# Mutations in a minibinder against a Chitinophaga terrae ECF sigma factor

Target, an ECF-subfamily RNA polymerase sigma-70 factor: MDQLLLGVKNNEEPAFEQVYKLKREKVLAFFYKKTRSVDDAADLMQSVFFRFWKYRHTIDVYATIDQHLFQLAKHVYIDYLRTSKRHANEPIEAHEFPADENNYDYLERESVLYHLKSEAPLNQRIFLLNKLHGYSYQQIAHLLSMPVKSIDNYINKTLKRLRKKLN

Starting binder, 87 residues: SSEEIEMQIEELEEEIADVREVIQVLAELLQEVKKASGGGGNSEDSKEFKKELRDQIKFWKIVLRVLKKELEEVEEEFDDDDDDDDD

The two are predicted to dock like this:
């Protein structure tokens, strides 16, 4: 029986802190090897530890810490692949022109916030998390317990509606 | 080496600053959600969203505490190297 896992399962924050300290670099290295992006690897690593803490009541104390963390990492990485494959297939030429979708970057914050208030409350939450507070789609999906595809759909639909209102 | 320790300190300070910013953003968002709820938004969705925000804030505060302890440990190693300047 692993004493750190038992401590984490029993909501002992010092036990979780020790697991994080011991394992964060190993989990980070795992994601860096797969994504080749420091920022993506850091986000994925934090998602693993957030899930590990959030679902700590389900810990099997007779397993190892690595077994728990890398089972979570597998699920987190699968979710990342679903999002990255969609974005990786976007044409490069579409990103080189200031297209209508790039107009979001030039919109005044106050005008966007004013019109955002007419959106459904869920759309407002998702949009603010991403565009104002800088959360990734994966972080928002995790926070709200929603599929990443749904987050992407909500943000894109909200952007289209806001653009129509600001034109 | 001393250069490696200085790099570790700088990296930890950047991580700490990033985590503080995440906590600040989540706290501000929680306040915005509470203001909307004070207007009569006492739905099940609003309660779940506030709970998730509180869970995220708690997690990131734990991460912040770990990073601060690591910084203190690395800084102690750096200070110990300065005390051996007689060698």
């Amino acid at each position: 029986m692993d004493q750190l896992l038992l401590g984490v399962k029993n909501n002992e924050e010092p036990a979780f802190e020790q697991v994080y300290k011991l394992k964060r670099e190993k989990v980070l290295a795992f994601f860096y090897k797969k994504t080749r992006s420091v920022d993506d690897a850091a986000d994925l690593m934090q998602s693993v530890f957030f899930r590990f803490w959030k679902y700590r009541h389900t810990i099997d104390v007779y397993a190892t810490i690595d077994q728990h963390l890398f089972q979570l990492a597998k699920h987190v990485y699968i979710d990342y692949l679903r999002t990255s494959k969609r974005h990786a297939n976007e044409p490069i030429e579409a990103h080189e022109f200031p297209a209508d979708e790039n107009n979001y970057d030039y919109l005044e914050r106050e005008s966007v916030l004013y019109h955002l208030k007419s959106e459904a409350p869920l759309n407002q939450r998702i949009f603010l998390l991403n565009k104002l507070h800088g959360y990734s789609y994966q972080q928002i999906a995790h926070l709200l317990s929603m599929p990443v595809k749904s987050i992407d759909n909500y943000i894109n639909k909200t952007l289209k509606r806001l653009r129509k209102k600001l034109n | 080496s001393s250069e490696e320790i200085e790099m570790q300190i700088e990296e930890l300070e950047e991580e700490i600053a990033d985590v503080r910013e995440v906590i600040q953003v989540l706290a501000e968002l929680l306040q915005e959600v509470k203001k909307a709820s004070g207007g009569g938004g006492n739905s099940e969705d609003s309660k779940e969203f506030k709970k998730e925000l509180r869970d995220q804030i708690k997690f990131w505060k734990i991460v912040l505490r770990v990073l601060k302890k690591e910084l203190e440990e690395v800084e102690e190693e750096f200070d110990d190297d300065d005390d051996d300047d007689d060698d």

The target site was helical, with an aromatic patch (F16, Y20, F49, F50, W53), polar Q46, acidic E13 and E17, and basic K21, R24 and K54. The binder engaged it mainly through helix 2, while its E15 reached target R24 from helix 1. All structures and effects on binding were computed, not measured, with rankings reflecting a prediction model's assessment of each interface. Each design was made from the best so far, called the parent.

## E73K

E73K ranked lower than the starting design. Binder E73, in helix 2, had formed a salt bridge with target K21. The lysine found no lasting partner and the pose shifted, plausibly because an attractive pair had become two positive charges.

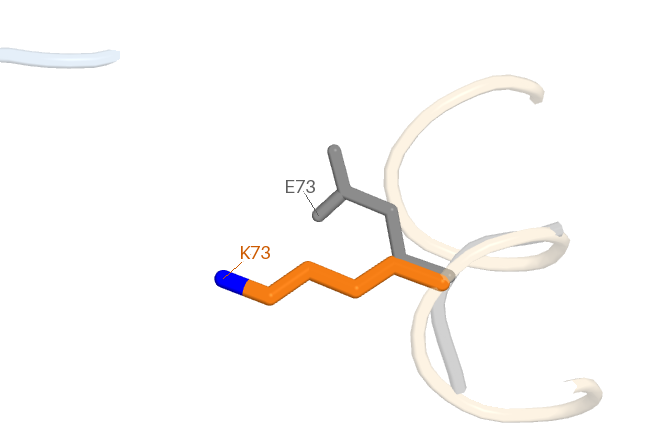
E73K with the old binder laid onto the new pose, the old side chain gray and the new orange; target residues, blue in other close-ups, are too distant to appear. Each close-up shows one of several predicted models, with close polar atoms joined by dashes; a bond that most other predictions lack is treated as absent in the text.

## F59M+V63A

This design ranked far lower than the parent. In helix 2, F59 had rested against target F16, F49 and F50, and V63 against target Y20. The mutant could not be placed reliably. Losing the ring and shortening the valine probably left the aromatic patch poorly covered, although neither mutation was tested alone.

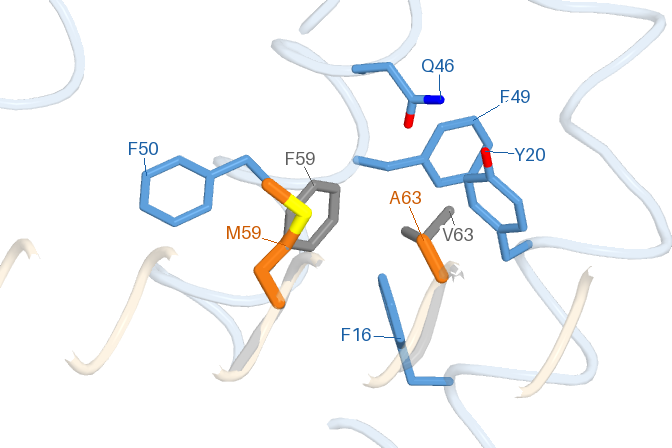
F59M+V63A laid onto the parent's pose, with target F16, Y20, Q46, F49 and F50.

## D18G+K58Q

D18G+K58Q ranked higher and became the parent. Binder position 18, in helix 1, made no persistent target contact before or after. In helix 2, K58 had formed a salt bridge with target E13. In a shifted pose, Q58 hydrogen-bonded to that glutamate and also lay against target W53. Reaching the tryptophan while keeping a polar contact may have helped, but a contribution from the glycine could not be excluded.

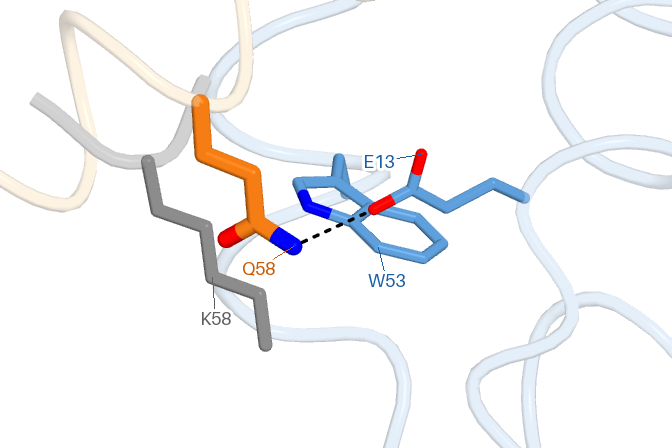
K58Q with target E13 and W53.

## F59Y+E70R

With F59Y+E70R the binder ranked higher, and both mutations were carried forward. Y59 retained the ring contacts with target F16, F49 and F50 and added hydrogen bonding to target Q46, including its backbone. Binder position 70 gave up a salt bridge with target R24, and the arginine found no steady replacement. The pose shifted, bringing binder E52 against target F50. Tyrosine's hydroxyl offered a plausible, though unisolated, explanation for the gain.

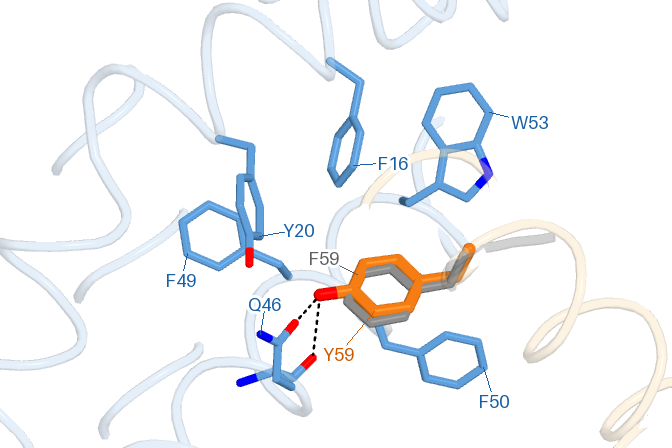
F59Y with the old binder laid onto the new pose, among target residues including F16, Q46, F49 and F50.

## E52K+Q58N

The ranking fell far lower with E52K+Q58N. Binder E52 had touched target F50 and paired with target K54, while binder Q58 had leaned on target W53. No dependable pose remained. The new lysine may have repelled K54, and the shorter asparagine may have fallen short of W53.

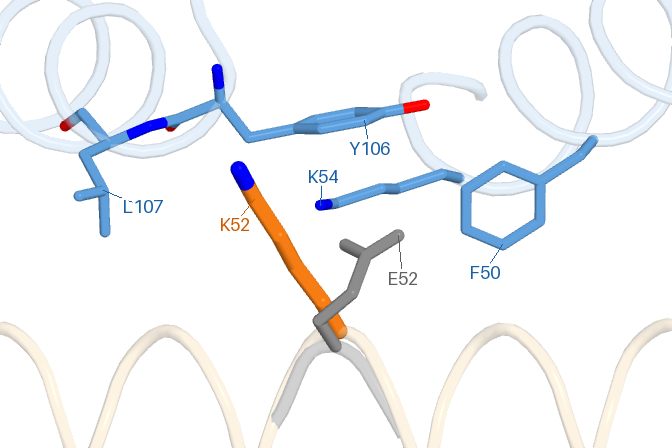
E52K laid onto the parent's pose, with target F50, K54, Y106 and L107.

## E52L+D86S

This pair ranked far lower than the parent, and its placement was uncertain. Leucine could offer a nonpolar surface to target F50 but could not replace the salt bridge to target K54. Binder D86 lay in a loop with no steady target contact, making position 52 the likelier cause.

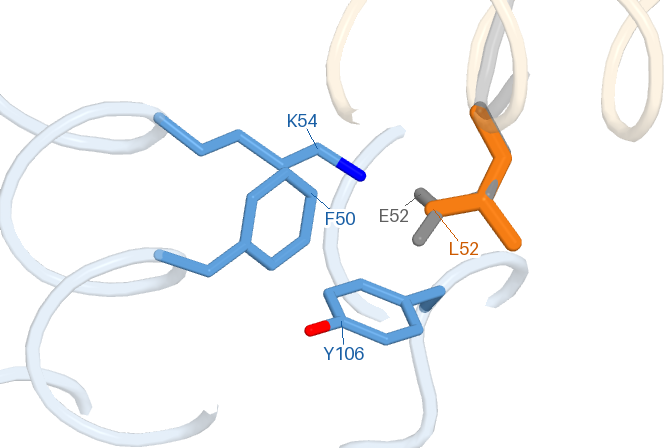
E52L laid onto the parent's pose, with target F50, K54 and Y106.

## E15R

E15R ranked far lower. The salt bridge from binder helix 1 to target R24 disappeared, and the binder adopted a different pose in which R15 only grazed target E17. An arginine facing another arginine probably disfavored the original arrangement.

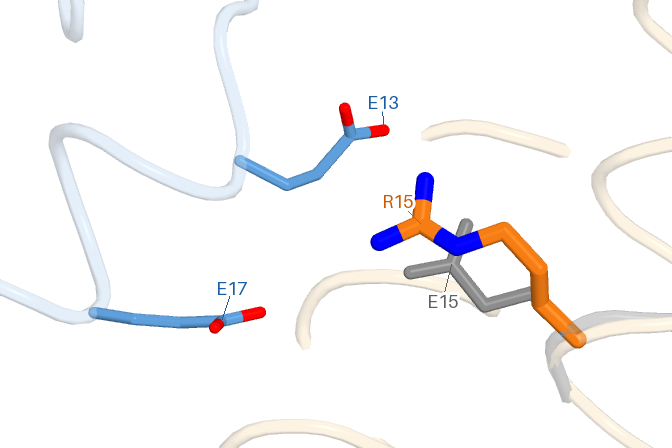
E15R with the old binder laid onto the new pose, near target E13 and E17.

## I62M

The I62M design ranked higher and replaced the parent. Methionine at this helix 2 position met the same target residues as isoleucine: E13, F16, E17 and W53. Elsewhere, binder K69 lost its salt bridge with target E17. These contacts did not explain the gain, though a flexible, unbranched side chain may have fitted the surface better.

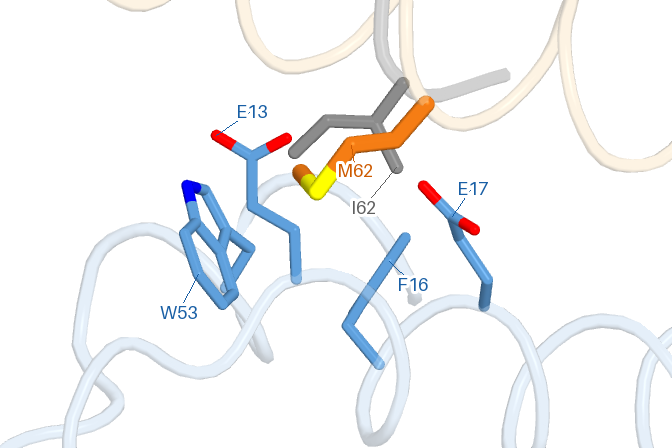
I62M with target E13, F16, E17 and W53.

## E15K+R70D

Together, E15K+R70D ranked far lower than the new parent and yielded no reliable pose. Lysine removed the binder's acidic partner for target R24. Binder R70 had lacked a steady target contact, and returning an acid to that position did not rescue the design.

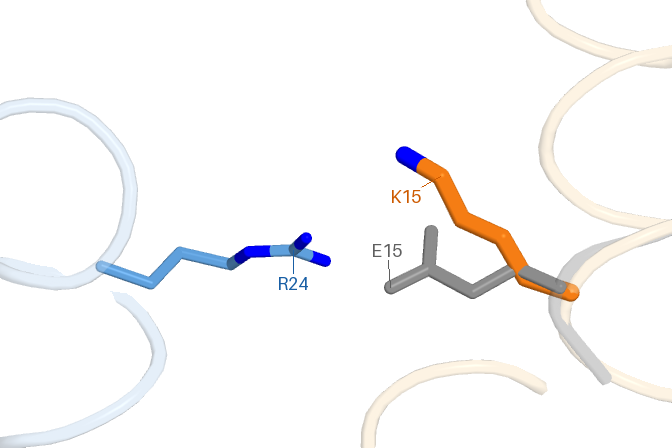
E15K from E15K+R70D, laid onto the parent's pose beside target R24.

## M7L+E15K

M7L+E15K also ranked far lower, with the binder's position unresolved. Both mutations lay in helix 1, but M7 had no persistent contact with the target. The charge reversal opposite target R24, shared with the preceding design, was the more probable cause.

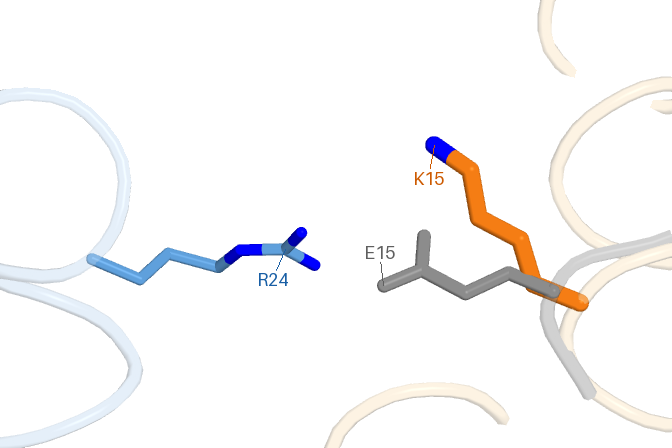
E15K from M7L+E15K, laid onto the parent's pose beside target R24.

## E15G

On its own, E15G ranked far lower and left no trustworthy pose. Glycine removed the salt bridge to target R24 without adding a positive charge. It may also have loosened helix 1, but loss of the acid was the simplest explanation covering arginine, lysine and glycine alike.

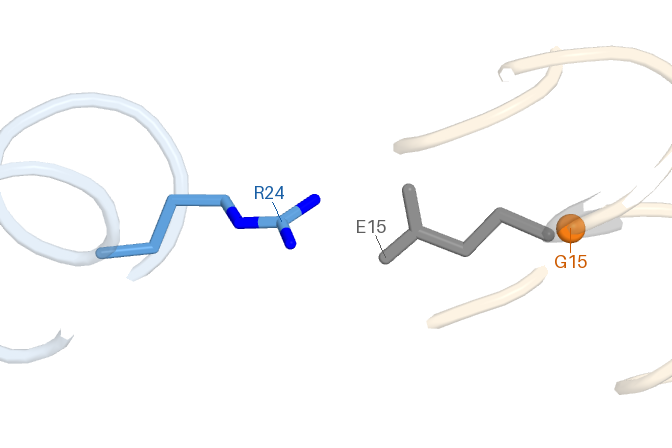
E15G laid onto the parent's pose, with target R24.

## R65I

The binder ranked far lower with R65I. In helix 2, R65 had formed salt bridges with target E13 and E17 while lying against the latter. Short, nonpolar isoleucine could not pair with these acids, which likely explained why the mutant was not placed with confidence.

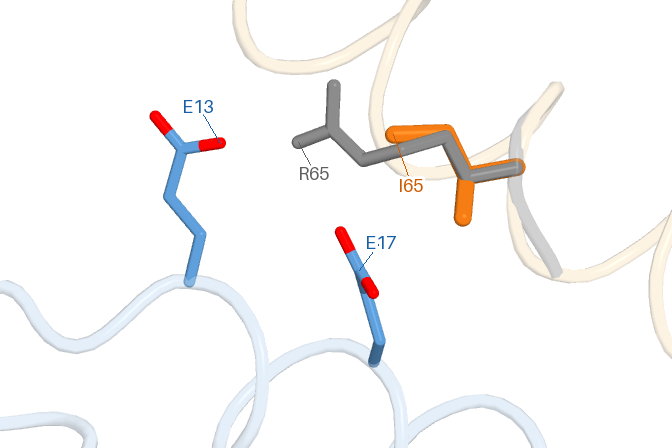
R65I laid onto the parent's pose, with target E13 and E17.

## E52Y+L67F

Relative to the parent, E52Y+L67F ranked far lower, and no convincing pose emerged. Binder E52 had paired with target K54, whereas binder L67 had only brushed target R24. The bulkier phenylalanine may have contributed, but every replacement at position 52 had removed the acid and accompanied a large drop.

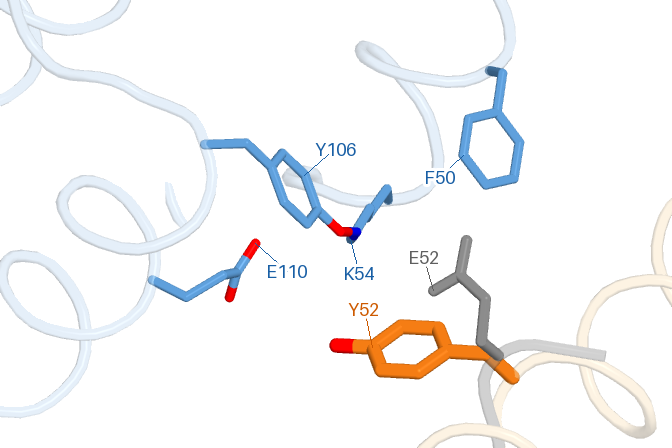
E52Y laid onto the parent's pose, with target F50, K54, Y106 and E110.

## V66A+L67D

These helix 2 mutations ranked far lower and left the pose in doubt. V66 had nestled against target E17, Y20 and K21, a space that alanine would fill less well. Aspartate at binder position 67 did not compensate, despite the nearby target R24, and may have destabilized the helix.

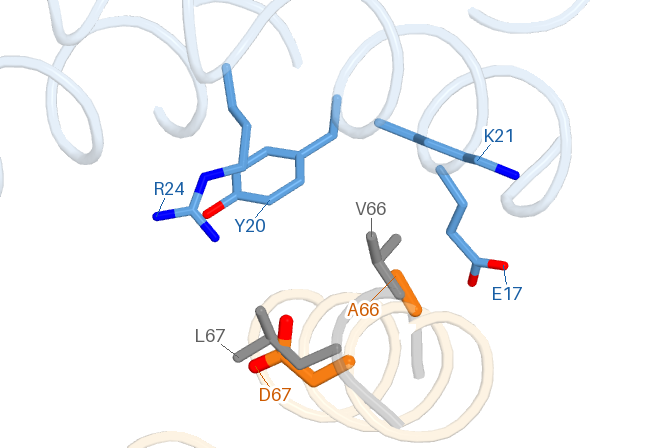
V66A+L67D laid onto the parent's pose, with target E17, Y20, K21 and R24.

## E14L+A17S

E14L+A17S ranked about level with the parent, which was retained. Neither helix 1 position made steady target contact before or after mutation. Tolerating the loss of binder E14 suggested that the neighboring E15 mattered for its particular pairing, beyond its contribution to overall charge.

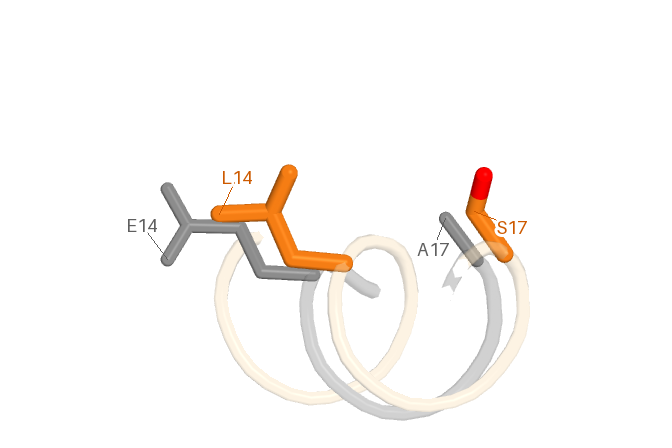
E14L+A17S, with no target residue close enough to be drawn.

## Q58M+R65M

This design ranked far lower and could not be positioned reliably. Binder Q58 had hydrogen-bonded to target E13 and touched target W53, while binder R65 had paired with target E13 and E17. Methionines kept long side chains but lacked those polar groups. Given R65I, losing the arginine might have sufficed, leaving the effect of Q58M unknown.

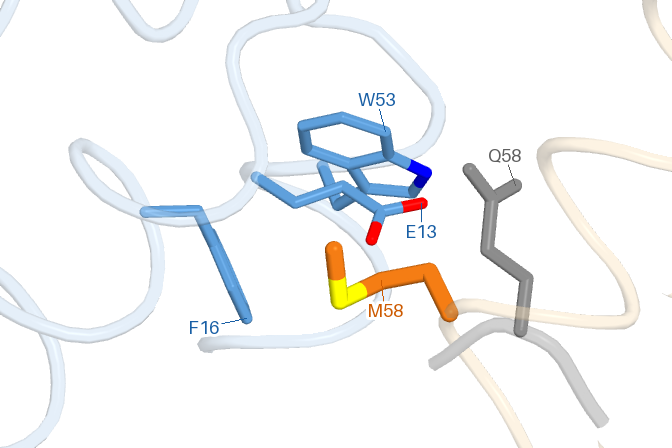
Q58M with target E13, F16 and W53.

## D18G+K58Q+F59Y+I62M+E70R

The best design combined these mutations, ranked far higher than the start and had a confidently predicted interface.

Final binder: SSEEIEMQIEELEEEIAGVREVIQVLAELLQEVKKASGGGGNSEDSKEFKKELRDQIQYWKMVLRVLKKRLEEVEEEFDDDDDDDDD

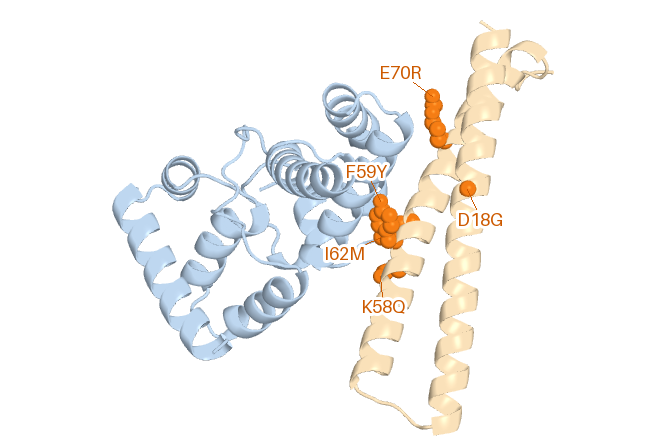
The final complex, with the target pale blue, the binder pale orange and side chains that differ from the start as orange spheres.

The predictions favored a binder helix that covered the target's aromatic patch. Binder Y59 supplied a ring for target F16, F49 and F50 together with hydrogen bonding to Q46, and flexible, nonpolar M62 met target F16 and W53. The binder's compact V63 and V66 covered target Y20. Its Q58 linked target E13 and W53, while its Q56 and W60, never mutated, lay against target F50 and Q46, respectively.

Around this core, the predictions favored complementary charges: binder acids at 15, 52 and 73 facing target R24, K54 and K21, and binder arginine at 65 facing target E13 and E17. Single mutations supported positions 15, 62, 65 and 73, whereas evidence at the other mutated positions came from pairs. For predicted binding, the changes to avoid were removing or reversing those charges and shrinking the nonpolar side chains over the aromatic patch.